User: What is the target, and where does the binder sit?

Advisor: It is a blue (type 1) copper domain-containing protein from Methanomicrobia. The binder, a nanobody, sits on several loops and a short stretch of strand. Every structure and binding effect here is predicted by computation rather than measured.

User: These are the sequences, each numbered sequentially rather than by an antibody scheme.

Target: MVAITLTAEGMAFDTKEITVPAGSPVEMTFENRDTGVPHNFALYRDSSAAEKFFAGEVITGPKTVTYTFTAPSGKGRFFFRCDVHPKMMTGAFVTT

Starting nanobody: QVQLQESGGGLVQAGGSLRLSCAASGSIYIIKVMGWYRQAPGKEREFVATITIDGITDYADSVKGRFTISRDNAKNTVYLQMNSLKPEDTAVYYCAVFARRPSNPDDWSAYWGQGTQVTVSS

Backbone model:
Amino acid sequence: MVAITLTAEGMAFDTKEITVPAGSPVEMTFENRDTGVPHNFALYRDSSAAEKFFAGEVITGPKTVTYTFTAPSGKGRFFFRCDVHPKMMTGAFVTT
Amino acid sequence: QVQLQESGGGLVQAGGSLRLSCAASGSIYIIKVMGWYRQAPGKEREFVATITIDGITDYADSVKGRFTISRDNAKNTVYLQMNSLKPEDTAVYYCAVFARRPSNPDDWSAYWGQGTQVTVSS
């Protein structure tokens, strides 16, 4: 179980890159600090968003939730975003 | 204080157009993002469109191709051009800005307008 945190504030995630072991179970504490604004965390193979690994429940801030999912099984560089703000709020999910 | 003044709402027939405006004023250091959200009675507030200071836009799927967001950075004003309006677009539209104030320059805050009613009749 890999425990990580991710915060959305000011229409941005607090990091551009998340690194976890490939195939690891992840427990993400997701905090949305943007009052009145919907955000989530969603994980895809690449920026096309055609292949989804996980999409968290959209929450309206201020609110904190726990997302649980399994990281992609192969080593690589994957794409995460807020599905509500897919161009503005993106980052890389790296498996080692 | 940051004040947002929305305008441009009203009643329009389905298929029609409206243009919303929202001017931000008051004690503002910088506005990173401006946007529009809407809320129909008995529903949660939903995302419509946002635009960054650099002109990057995001739209909800339900409005893509029909709505266009733009901003005038010199006037701290955001616009929403709404074309091909449908009855399901009926809602109170809220302007939102994500800004830092001079008194708290290290923290971003969301600021909300009072809303403007858009009603689309069939």

Which residues form the site?

Advisor: The target offers E9 to M11, D34 to P38, and V84 to M88. Each step makes swaps in the nanobody and is compared with the reference, the best design so far.

User: The first step combines T50Q and D58F in CDR2. T50 touches target M88. D58 lies against target H85 to M88, hydrogen-bonding to the K87 and M88 backbone. Will the target be bound less tightly?

Advisor: Yes, far less tightly in the prediction, with no reliable pose. Phenylalanine cannot make those hydrogen bonds, though either swap could be responsible. The start remains the reference.

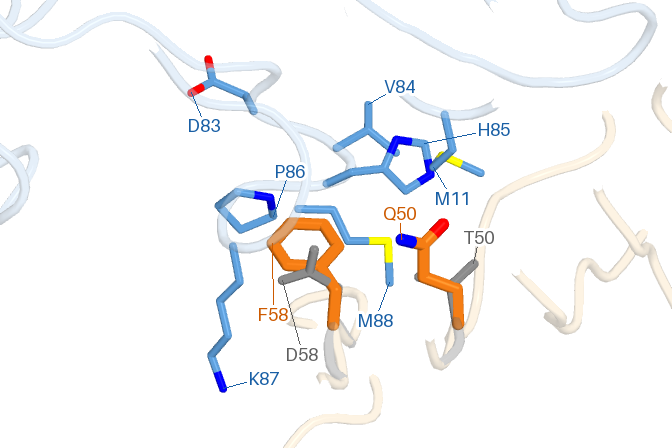
T50Q and D58F overlaid on the reference pose near target H85 to M88, with old side chains gray, new ones orange and target residues blue. Each close-up shows one of several predicted models, with close polar atoms joined by dashes; the discussion ignores those that don't recur across predictions.

User: Is D58K alone, at that same backbone contact, harmful or helpful to the complex?

Advisor: Very harmful, the prediction says, and no convincing placement emerges. Aspartate can accept hydrogen bonds from backbone NH groups, which a long, positive lysine cannot, and target K87 may also repel it.

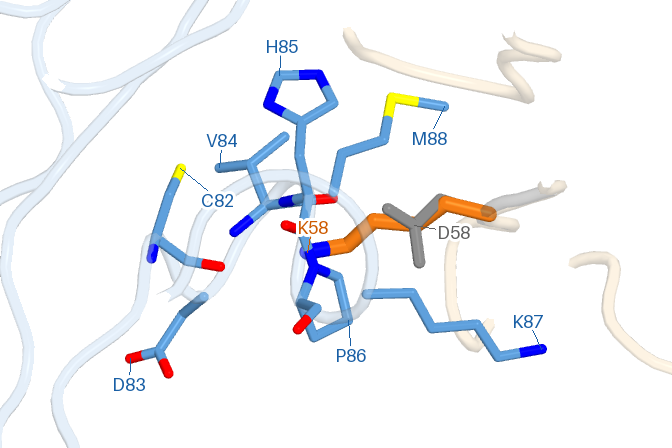
D58K overlaid on the reference pose beside target H85 to M88.

User: V33 in CDR1 touches target M11 and M88, while F98 in CDR3 touches target M11, D34 and V37. Does the V33I and F98H variant hold on as well?

Advisor: No, it is expected to hold far less well, and its position is uncertain. Histidine may be too polar here, or isoleucine too bulky.

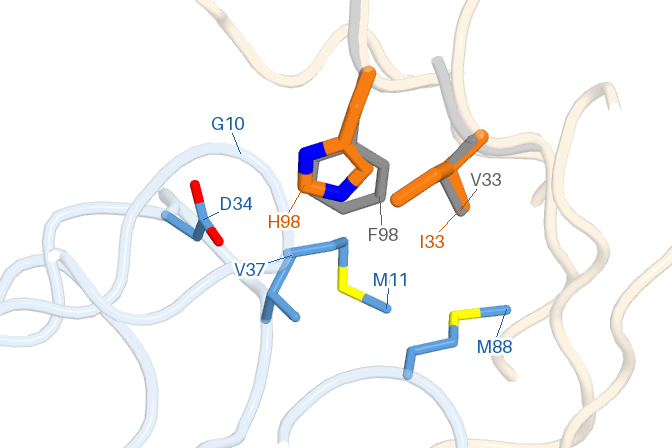
V33I and F98H near target M11, D34, V37 and M88.

User: T57 in CDR2 grazes target K87, and D58 bonds to the backbone there. Will T57A with D58N loosen binding?

Advisor: Yes, greatly, and the model finds no dependable pose. Asparagine keeps aspartate's size without its charge, hinting that the charge matters, though T57A may contribute.

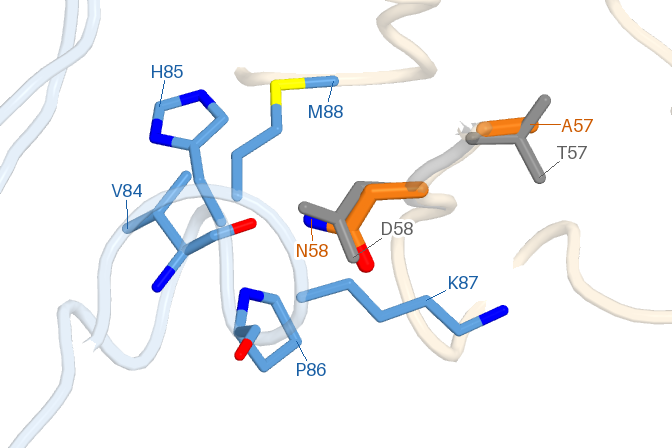
T57A and D58N overlaid on the reference pose near target H85 to M88.

User: I56 in CDR2 brushes target K87 and M88, and F98 rests on target M11, D34 and V37. Is I56V with F98Y harmful or helpful?

Advisor: It is predicted to be very harmful, with no trustworthy arrangement. Tyrosine's hydroxyl may suit this largely nonpolar spot poorly, but trimming I56 cannot be ruled out.

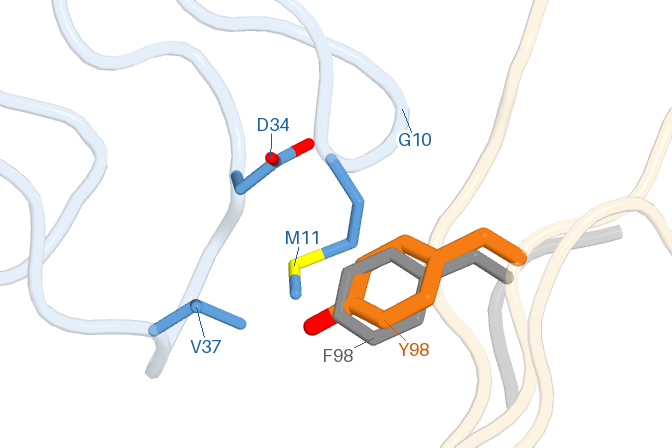
F98Y beside target G10, M11, D34 and V37.

User: A110 in CDR3 only just reaches target T35. Does the A110V variant hold on as well?

Advisor: Yes, and even better in the prediction. V110 nestles against target D34, T35 and V37, probably filling space that alanine leaves empty. This becomes the reference.

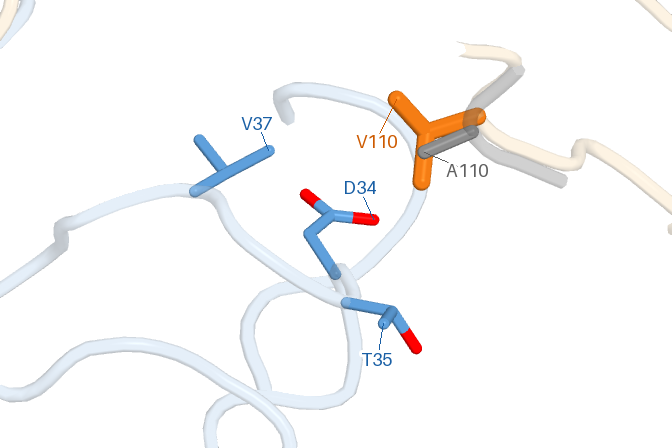
A110V beside target D34, T35 and V37.

User: K32 in CDR1 hydrogen-bonds to the backbone of target G10. Will the target be bound less tightly after K32L?

Advisor: Yes, computed binding is much weaker, with no settled pose. Leucine cannot donate that hydrogen bond and may be too greasy for this position. K32 stays.

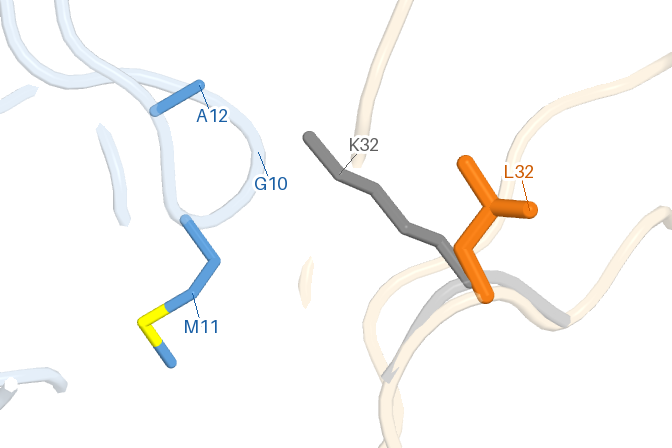
K32L overlaid on the reference pose near target G10, M11 and A12.

User: D58 still grips the target's H85 to M88 loop. Is D58Y harmful or helpful?

Advisor: Very harmful in the model, which cannot place the nanobody with confidence. A large ring probably cannot reproduce a short carboxylate's approach to the backbone.

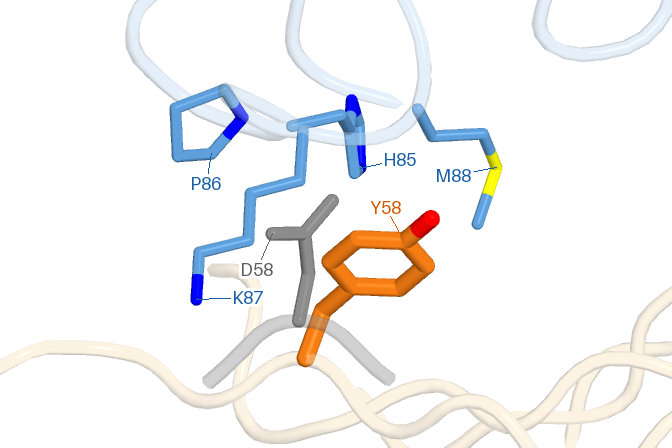
D58Y beside target H85, P86, K87 and M88.

User: In this reference, V33 leans on target M11. Does the V33Y variant hold on as well?

Advisor: No, it is predicted to hold less well. Y33 reaches target M11 and M88, but D58 loses target H85 and V110 loses target D34. The ring may nudge the partners out of alignment.

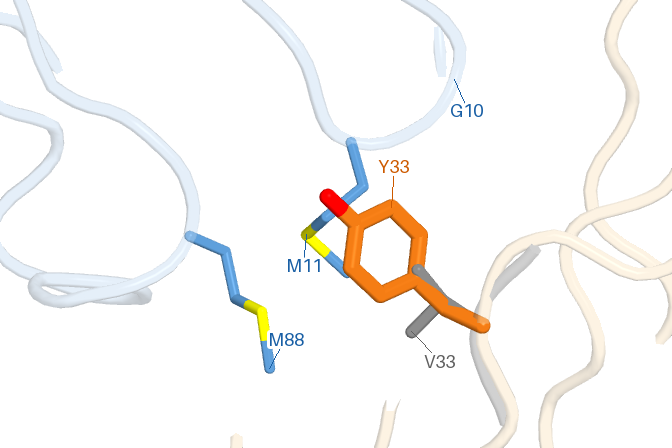
V33Y near target G10, M11 and M88.

User: Next come F98V and D106N, both in CDR3. F98 now touches target G10, M11, D34 and V37, while D106 has no lasting contact. Will the target be bound less tightly?

Advisor: No, more tightly according to the prediction, and both swaps enter the reference. V98 keeps only target G10 and M11, and N106 makes no lasting contact either. Framework Y37 gains target M11, while T50 and D58 lose their packing on target M88, and W108 on target G10. A smaller side chain may let the interface resettle, but neither swap can be credited separately.

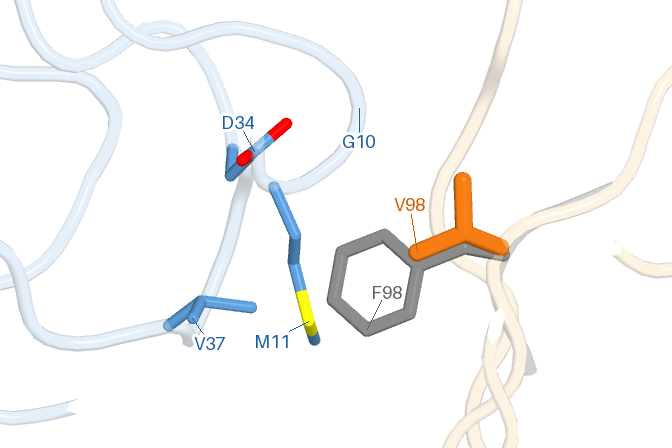
F98V beside target G10, M11, D34 and V37.

User: D58 now rests on target H85, P86 and K87, keeping its backbone hydrogen bonds. Is D58Y harmful or helpful in this setting?

Advisor: Again very harmful in the prediction, with no credible pose. The CDR3 changes apparently do not relieve the need for aspartate.

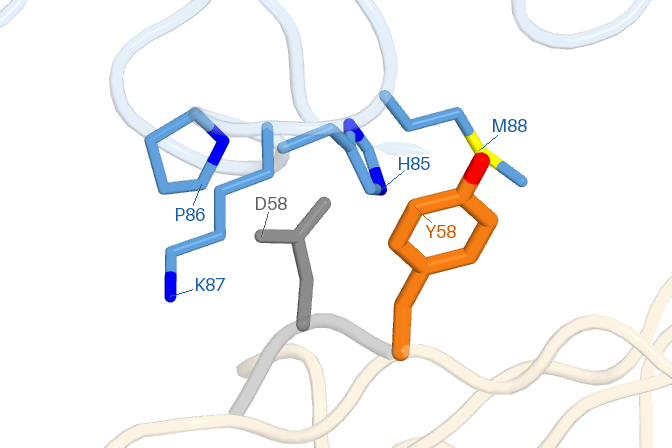
D58Y near target H85 to M88.

User: V98 touches target G10 and M11. Does the V98T variant hold on as well?

Advisor: No, its modelled hold is far weaker. T98 keeps those contacts, but the nanobody's Y37 loses target M11. Threonine is shaped like valine with a hydroxyl replacing a methyl, so polarity is the likely problem, consistent with the histidine and tyrosine variants.

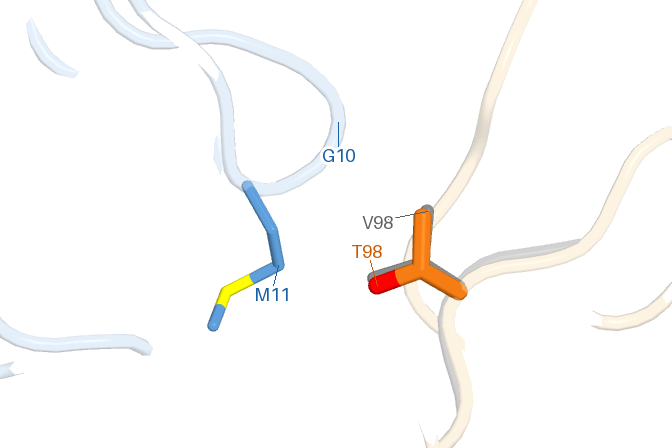
V98T beside target G10 and M11.

User: V33 now contacts both target M11 and M88. Will V33Y loosen binding here?

Advisor: Yes, by a large predicted margin. Y33 keeps both methionines and T50 regains target M88, but T52 loses it, and D58 slips off target H85 and P86. Extra bulk again seems to disturb CDR2.

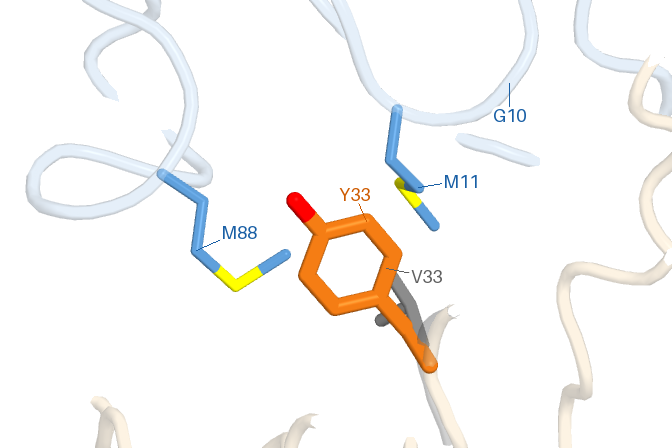
V33Y beside target G10, M11 and M88.

User: Is D58G, removing the side chain that bonds to the target's K87 and M88 backbone, harmful or helpful?

Advisor: It is computed to be very harmful, leaving no clear pose. Glycine cannot crowd the target, which suggests that aspartate's own interactions matter, though added flexibility could also hurt.

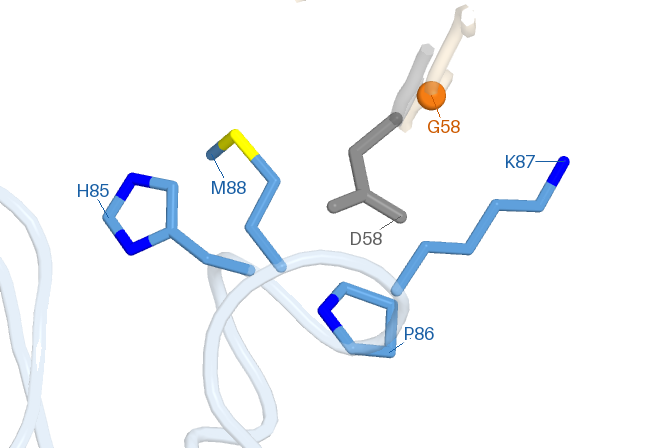
D58G beside target H85, P86, K87 and M88.

User: W108 in CDR3 now only skims target E9 and G10. Does the W108N variant hold on as well?

Advisor: Yes, and it is expected to hold better, becoming the reference. N108 lies against target E9, and its backbone hydrogen-bonds to the backbone of target G10. Shedding the large ring probably lets the loop approach more closely. K32 loses its own bond to target G10, so this design apparently manages without it.

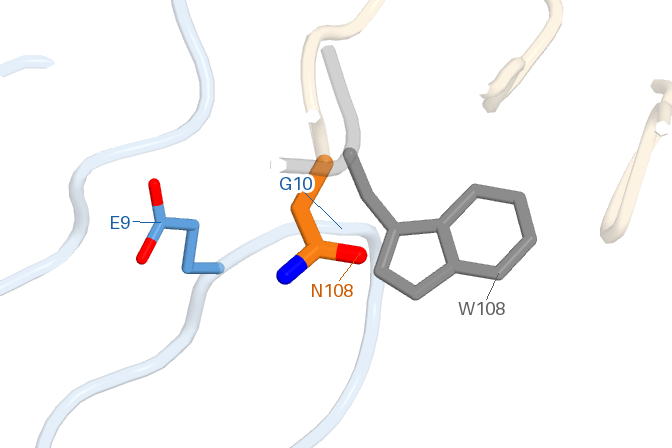
W108N beside target E9 and G10.

User: T50 lightly touches target M11, H85 and M88, while D58 keeps its packing and backbone bonds along target H85 to M88. Will T50H with D58S loosen binding?

Advisor: Yes, predicted binding is far weaker. H50 presses on target H85 and M88, but S58 merely brushes target P86 and K87, without the hydrogen bonds. V33 also loses target M11, and I56 loses target K87. Losing aspartate is a plausible cause, though histidine's bulk may contribute.

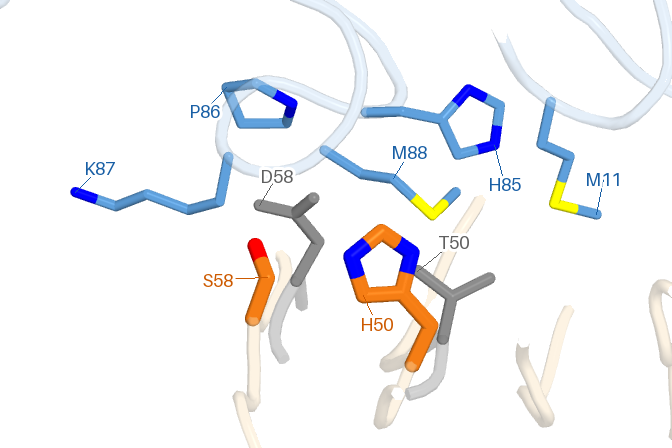
T50H and D58S near target M11 and H85 to M88.

User: Which design is best overall?

Advisor: The one carrying A110V, F98V, D106N and W108N. It is predicted to bind far better than the start, with a confidently modelled interface.

Final nanobody: QVQLQESGGGLVQAGGSLRLSCAASGSIYIIKVMGWYRQAPGKEREFVATITIDGITDYADSVKGRFTISRDNAKNTVYLQMNSLKPEDTAVYYCAVVARRPSNPNDNSVYWGQGTQVTVSS

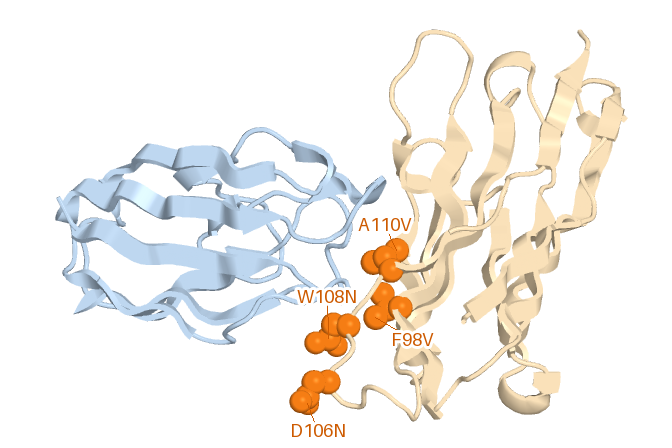
The whole final complex, with the target pale blue, the nanobody pale orange and side chains differing from the start as orange spheres.

User: What does this target want from a binder?

Advisor: The predictions favor aspartate at nanobody position 58, bonding to the target's K87 and M88 backbone. They favor compact, nonpolar valines at 33 against target M11 and M88, at 98 against target G10 and M11, and at 110 against target D34 and V37. At 108, they prefer asparagine to tryptophan, with the backbone meeting target G10.

Framework aromatics, never swapped here, complete the modelled interface: Y37 hydrogen-bonds to target H85, F47 covers target V84 and H85, and W112 lies along target T35 to V37. In CDR2, T52, I56 and T57 meet the target's K87 and M88 segment.

The predictions argue against replacing D58, putting tyrosine at 33 or placing a polar group at 98. Leucine at 32 also fares badly, at least while K32 bonds to target G10.